The target was ribosome-binding factor A from *Campylobacter jejuni*.

Target sequence: MNPSEIKKLRTESILKELIPEALANLDDENLKNLCVVDVECKKGRYDAFVYLDKMFFNVHEQEKILSSLKKASRALQNYCMSEQGWYRCPNFHFKFDDRLEYQNHMDALFEKIKKDKNES

Starting binder sequence: MSHREKTRELLEEIVKEKGIKVSEKELQEYVMAAGAGLIRPWLGPPKIERGIMTPQEVAEESLEYVKKIHKDPNLLEVVEATLEGFAEAS

Modelled complex:
């Protein structure tokens, strides 16, 4: 693995933790409960694709949230730069993602909890 | 039924059991906060499936995350009960 790829992976790892903190710092009722599933840097570290879990949001809410995130993107970048001491932060591109495996696991847990409550 | 609706039904039972009076707006916020806590343990490689953490340890970490976002003690009590239920089911 070359040095450029190592820097890319490190940046992705840092942003997975830092973007949720930045979202919480905005104290926006519609953004603070968003969950970052993954971050993929492109064109080196020029762009960062930020994937959000969609499990708790309908299509209309997803569209509204993406519009709000586009408007907040610079503030989120500034938070990340300040916390890391970076001269620049990748441009963020937010998308909602659907992880079927995760959804099936949550379904199984809900069914088990429902069964346990009915039996108590 | 969606995961949000299933979570809401569970939270309605919890608030009733605990005697917590909530408005419709508060209940919706509780649901979204609980969702954030439930989703967090599954980000990246699942720590429970790899044997790195117990379900109870994951529930505690998730609750600490929710505490950074939310300060309402009733919300936190309801979310804690929710996370404990999922840990027991795990």
């Amino acid at each position: 693995m070359n040095p450029s790829e190592i820097k890319k992976l490190r940046t992705e790892s840092i942003l997975k933790e830092l973007i949720p903190e930045a979202l919480a710092n905005l104290d926006d009722e519609n953004l603070k409960n968003l969950c970052v599933v993954d971050v993929e840097c492109k064109k080196g570290r020029y762009d960062a694709f930020v994937y959000l879990d969609k499990m708790f949001f309908n299509v209309h809410e997803q569209e509204k949230i993406l519009s709000s995130l586009k408007k907040a993107s610079r503030a989120l970048q500034n938070y990340c730069m300040s916390e890391q001491g970076w001269y620049r932060c990748p441009n963020f591109h937010f998308k909602f993602d659907d992880r079927l495996e995760y959804q099936n696991h949550m379904d199984a847990l809900f069914e088990k909890i429902k069964k346990d409550k009915n039996e108590s | 039924m969606s995961h949000r609706e299933k979570t809401r039904e569970l939270l309605e039972e919890i608030v009733k059991e605990k005697g917590i009076k909530v408005s419709e707006k508060e209940l919706q916020e509780y649901v979204m906060a609980a969702g954030a806590g439930l989703i967090r343990p599954w980000l990246g490689p699942p720590k429970i499936e790899r044997g790195i953490m117990t379900p109870q340890e994951v529930a505690e970490e998730s609750l600490e995350y929710v505490k950074k976002i939310h300060k309402d003690p009733n919300l936190l009590e309801v979310v804690e009960a929710t996370l404990e239920g999922f840990a027991e089911a795990s």

All structures and effects on binding described here were computed, and none has been tested experimentally.

## Design 1: His3→Pro + Arg4→Lys

In the binder's first helix, His3 lay against target Met55 and Phe110 and hydrogen-bonded to Asp107 and the Gln103 backbone. Binder Arg4 touched target Phe56, hydrogen-bonded to its backbone and formed a salt bridge with Glu61.

Predicted binding was about the same, so the starting binder remained the parent sequence, the best so far and the basis for further edits. Pro3 touched target Met55 and Phe56, while Lys4 kept only the packing against Phe56. The lost polar contacts may have been dispensable, or one edit may have offset the other.

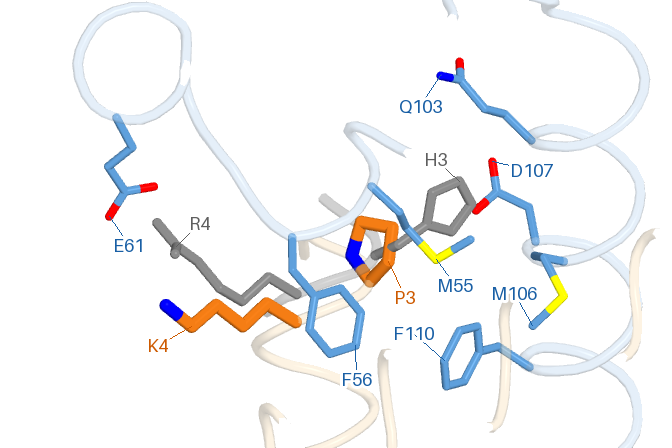
His3→Pro + Arg4→Lys, with old side chains in gray, new ones in orange and target residues, including Met55, Phe56, Glu61 and Asp107, in blue. Only one of the repeated predictions is pictured each time, with dashes for its possible hydrogen bonds; the description keeps to bonds found in a majority of the models.

## Design 2: Glu29→Tyr + Gly85→Phe

Binder Glu29, in helix 2, paired with target Lys32 but sat near the like charge of the target's own Glu29. Gly85, in binder helix 4, grazed target Ile113.

The modelled interface held level, and neither edit was kept. Tyr29 packed against and hydrogen-bonded to target Glu29, while Phe85 only brushed target Ile113 and Lys117. Removing a repulsion along with a salt bridge may have been an even trade.

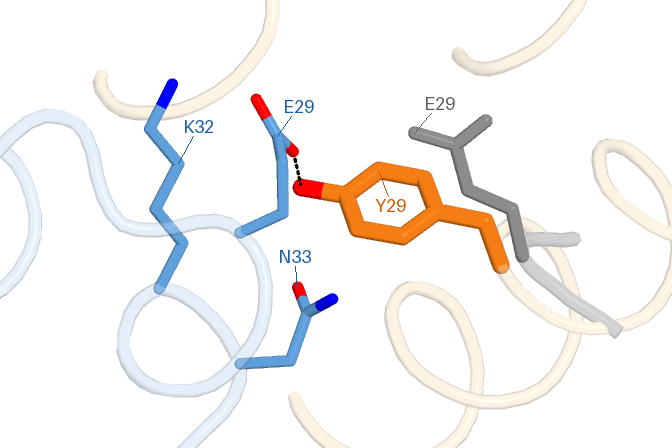
Binder Glu29→Tyr beside target Glu29, Lys32 and Asn33.

## Design 3: Arg40→Gln

Arg40, in binder helix 2, had no consistent partner on the target. Replacing it made little predicted difference, and the parent sequence stood. Gln40 only skimmed target Cys35 and Tyr102, suggesting that neither side chain contributed much in this setting.

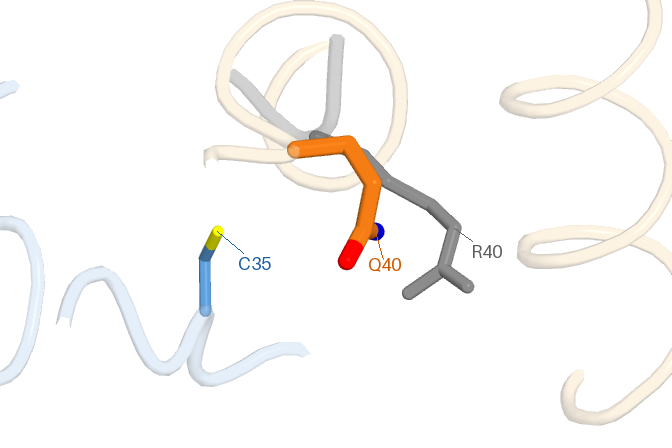
Arg40→Gln near target Cys35.

## Design 4: Trp42→Phe + Ser90→Leu

Trp42, at the end of binder helix 2, rested on target Tyr102 and His105. The binder's terminal Ser90 lightly touched target Leu109 and Lys112.

The pair brought a predicted loss and was dropped. Leu90 settled against target Leu109, but Phe42 found no lasting contact. The smaller ring may have been poorly placed to reach the target helix, though the edits were not tested separately.

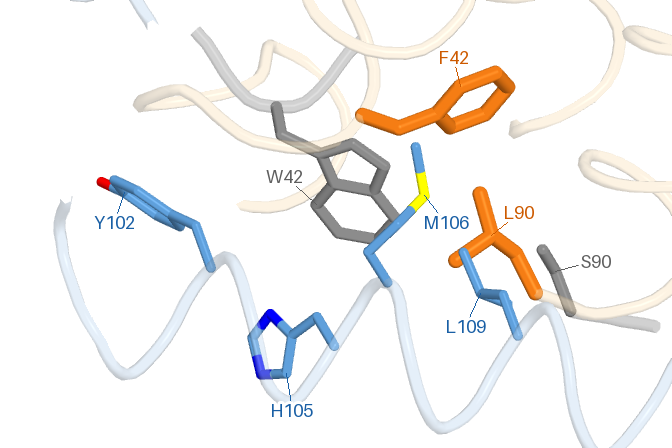
Trp42→Phe + Ser90→Leu with target Tyr102, His105, Met106 and Leu109.

## Design 5: Ile69→Arg

Ile69, in binder helix 3, leaned against target Lys32. With arginine there, the design was predicted to bind better and became the parent sequence.

Arg69 packed against target Ala24 and Lys32 and hydrogen-bonded to the backbones of Pro20 and Lys32, while its own backbone also bonded to Lys32. Arginine combines a long nonpolar stem with a tip that donates hydrogen bonds, which isoleucine's side chain cannot do. That probably outweighed the loss of the salt bridge between binder Glu29 and target Lys32.

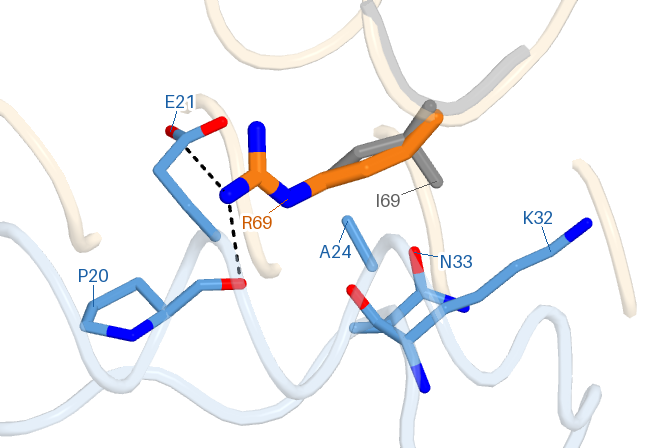
Ile69→Arg among target Pro20, Glu21, Ala24, Lys32 and Asn33.

## Design 6: Trp42→Met + Ser62→Gly

Binder Trp42 lay on target Tyr102 and His105, while Ser62, in binder helix 3, made no regular contact with the target. The result was a large predicted gain, and both edits were carried forward.

Met42 kept tryptophan's partners and also reached target Met106, perhaps because a flexible chain fitted this surface better than a rigid ring. Gly62 stayed clear of the target, but nearby binder Tyr65 now met target Cys35, so glycine may have let helix 3 settle differently. Either edit, or both, could have driven the gain.

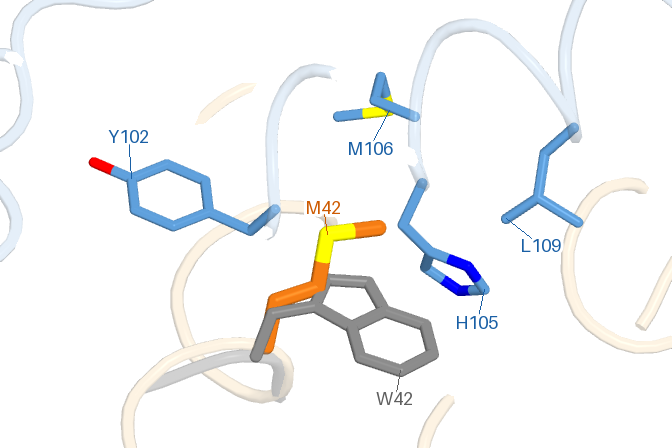
Trp42→Met beside target Tyr102, His105, Met106 and Leu109.

## Design 7: Thr7→Ser + Ala36→Leu

Thr7, in binder helix 1, touched target Phe56, and Ala36, in binder helix 2, touched target Asn33. The modelled interface deteriorated, and the edits were discarded.

Ser7 contacted target Phe56 and Phe110, and Leu36 reached Asn33 and Cys35. However, target Phe56 lost its packing with binder Val31 and Met32 and its backbone hydrogen bond with Arg4. The bulkier leucine may have nudged helix 2 away, although the loss of threonine's methyl group could also have mattered.

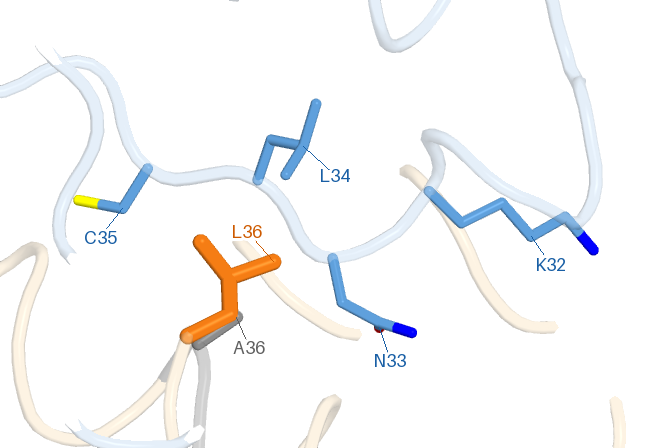
Ala36→Leu alongside target Lys32, Asn33, Leu34 and Cys35.

## Design 8: His3→Pro + Gly85→Leu

Binder His3 touched target Met55, Met106 and Phe110 and hydrogen-bonded to Asp107 and the Gln103 backbone. Binder Gly85 scarcely reached target Ile113.

The modelled interface improved, giving a new parent sequence. Pro3 retained only packing against target Met55 and Gln103, while Leu85 rested on Ile113. Leucine offers a nonpolar surface and favors a helix more than glycine does, and proline is often tolerated at a helix's start. Both are plausible contributors, but neither edit was made alone.

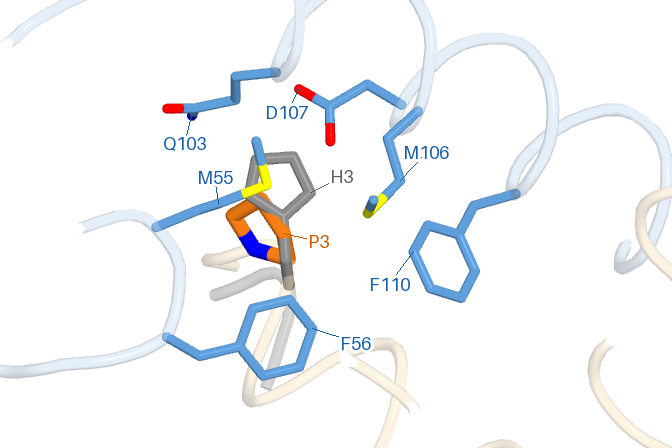
His3→Pro with target residues including Met55, Gln103, Asp107 and Phe110.

## Design 9: Pro3→Trp

Binder Pro3 sat against target Met55 and Gln103. The tryptophan variant was predicted to bind worse, so proline stayed.

Trp3 spread across target Met55, Phe56, Tyr102, Gln103, Met106 and Phe110 and hydrogen-bonded to Asp107. Those added contacts did not explain the loss, though fitting so large a ring may have strained its surroundings.

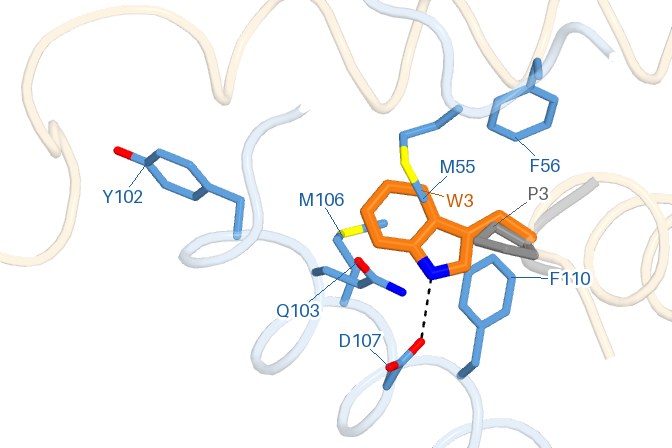
Pro3→Trp among target residues including Met55, Phe56, Tyr102, Asp107 and Phe110.

## Design 10: Pro45→Tyr + Tyr65→Phe

Pro45 lay in a binder loop without a steady target partner. Tyr65, in binder helix 3, packed against target Pro20 and Cys35 and hydrogen-bonded to the Leu34 backbone.

A predicted loss left the parent sequence unchanged. Tyr45 reached target His105, while Phe65, lacking the hydroxyl, kept only Cys35. Binder Met42 also slipped off target Met106, so removing proline may have loosened the neighboring loop.

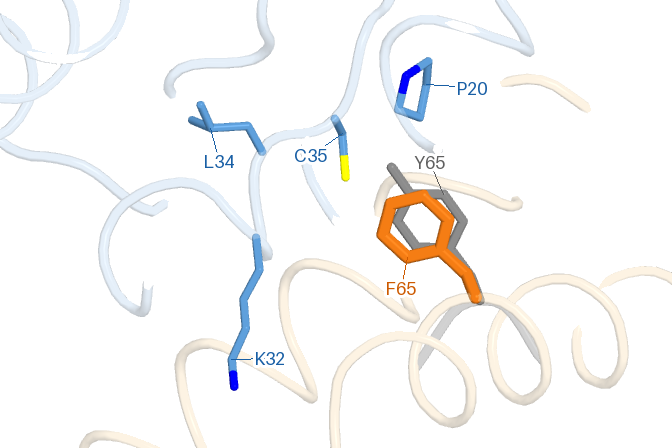
Tyr65→Phe near target Pro20, Lys32, Leu34 and Cys35.

## Design 11: Gly62→Ser + Tyr65→Phe

Binder Gly62 had no stable target contact, whereas Tyr65 engaged target Pro20, Leu34 and Cys35. This combination was predicted to bind worse and was set aside.

Ser62 gained no partner, and Phe65 again held only target Cys35. Elsewhere, binder Leu38 left target Met106, and binder Arg40 lost a salt bridge it had by then formed with target Glu17. Restoring a side chain at position 62 may have shifted how the binder's helices packed together.

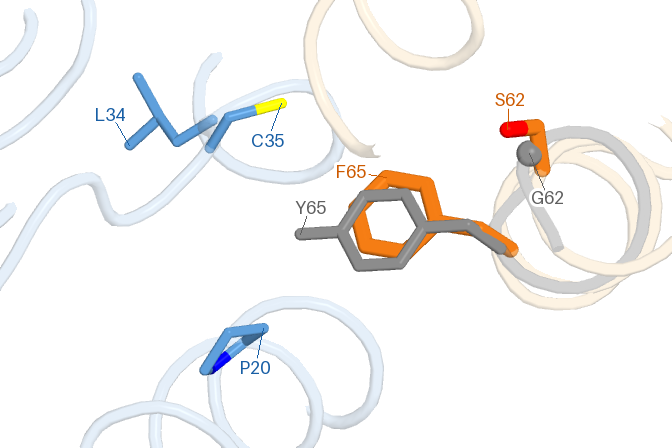
Gly62→Ser + Tyr65→Phe with target Pro20, Leu34 and Cys35.

## Design 12: Arg4→Gln + Leu85→Phe

Binder Arg4 engaged target Phe56 and formed a salt bridge with Glu61, while binder Leu85 lay on target Ile113. Together the edits produced a predicted loss, and neither was retained.

Gln4 preserved the packing and backbone hydrogen bond with target Phe56 but offered Glu61 only a neutral hydrogen bond. Phe85 still touched target Ile113. Losing the positive charge, which lysine had preserved in design 1, may have mattered, or the ring may have fitted less comfortably than leucine.

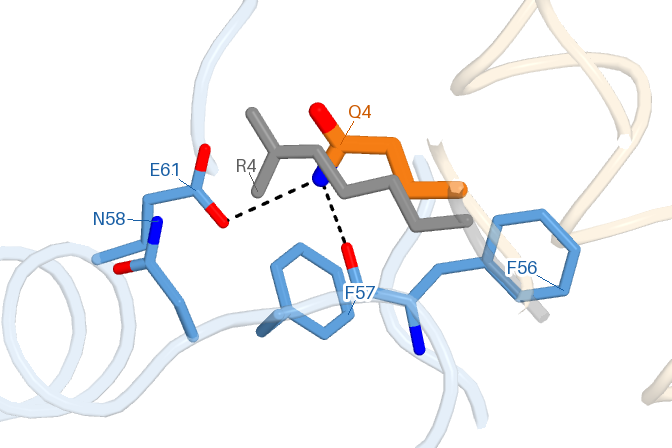
Arg4→Gln beside target Phe56, Phe57, Asn58 and Glu61.

## Design 13: Tyr65→Phe

This edit removed only the hydroxyl of binder Tyr65, the residue that touched target Pro20 and Cys35 and bonded to the Leu34 backbone. Predicted binding was essentially unchanged, and the parent sequence kept its tyrosine.

Phe65 contacted just target Cys35, so the hydrogen bond appeared dispensable. The losses in designs 10 and 11 therefore probably came from Pro45→Tyr and Gly62→Ser, alone or in combination with Phe65. That also suggested Gly62 had contributed to the gain in design 6.

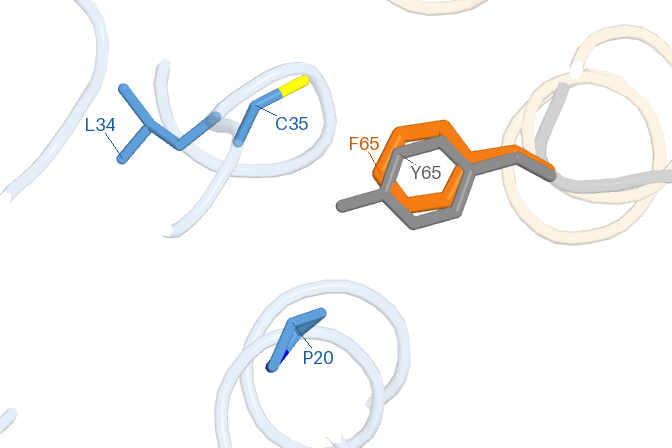
Tyr65→Phe against target Pro20, Leu34 and Cys35.

## Design 14: Gly35→Phe + Ile39→Arg

In binder helix 2, Gly35 just brushed target Phe56, and Ile39 nestled among target Cys35, Asp53, Met55 and Phe56. The modelled interface deteriorated sharply, and the pair was rejected.

Phe35 pressed against target Met55, Phe56 and Met106. Arg39 formed a salt bridge with target Asp53 and touched Met55 and Tyr102, but gave up Cys35 and Phe56. Target Phe56 also lost its contact with binder Thr7 and its hydrogen bond with Arg4. Extra bulk and charge probably disrupted this largely nonpolar patch, though each edit's share was unclear.

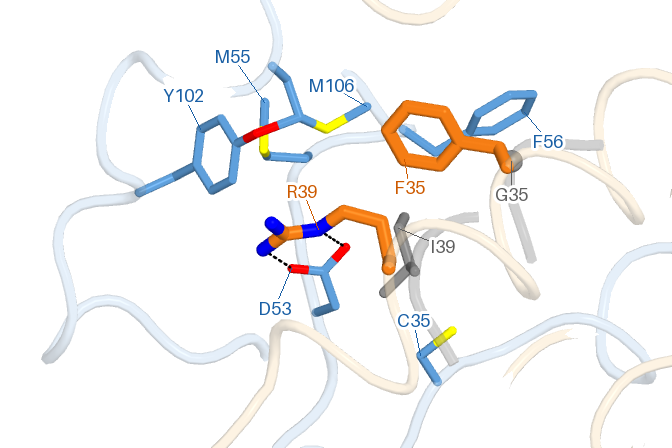
Gly35→Phe + Ile39→Arg among target Cys35, Asp53, Met55, Phe56, Tyr102 and Met106.

## The resulting binder

Design 8 was the best of the series and was predicted to bind far better than the starting binder. It carried His3→Pro + Trp42→Met + Ser62→Gly + Ile69→Arg + Gly85→Leu.

Final binder sequence: MSPREKTRELLEEIVKEKGIKVSEKELQEYVMAAGAGLIRPMLGPPKIERGIMTPQEVAEEGLEYVKKRHKDPNLLEVVEATLELFAEAS

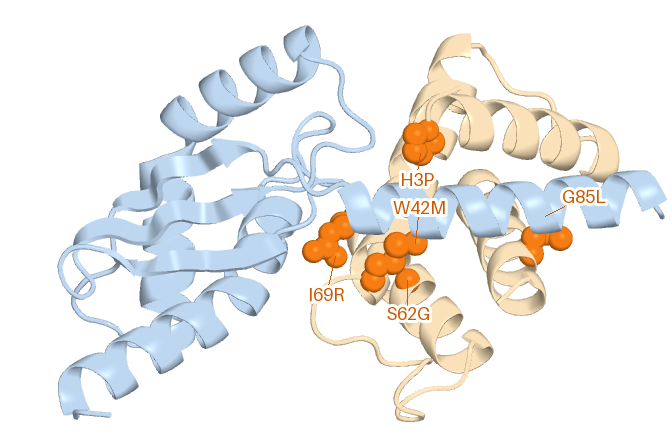
The whole final complex, with the target in pale blue, the binder in pale orange and side chains that differ from the start as orange spheres.

## What this target wants

The predictions favored a closely fitted, mostly nonpolar center, with binder Thr7, Val31, Met32 and Ile39 gathered around target Phe56. Along the target helix running from Tyr102 through Ile113, they favored flexible methionine at binder position 42 and leucine at 85, alongside the unedited Leu38 and Phe86. Both preferences came from paired edits.

Around that center, the clearest preference was for arginine at binder position 69, which reached the target's backbone and, in the final model, paired with its Glu21. A positive charge at position 4, facing target Glu61, also appeared useful. Binder position 3 did better with proline than tryptophan, position 65 accepted tyrosine or phenylalanine, and Gly62 and Pro45 seemed to help indirectly.

The models argued against added bulk around binder positions 35 and 36, a charge at 39 and phenylalanine at 42, although each was tried only alongside another edit. New contacts were no guarantee of a predicted gain, especially when they came at the expense of the existing fit around target Phe56.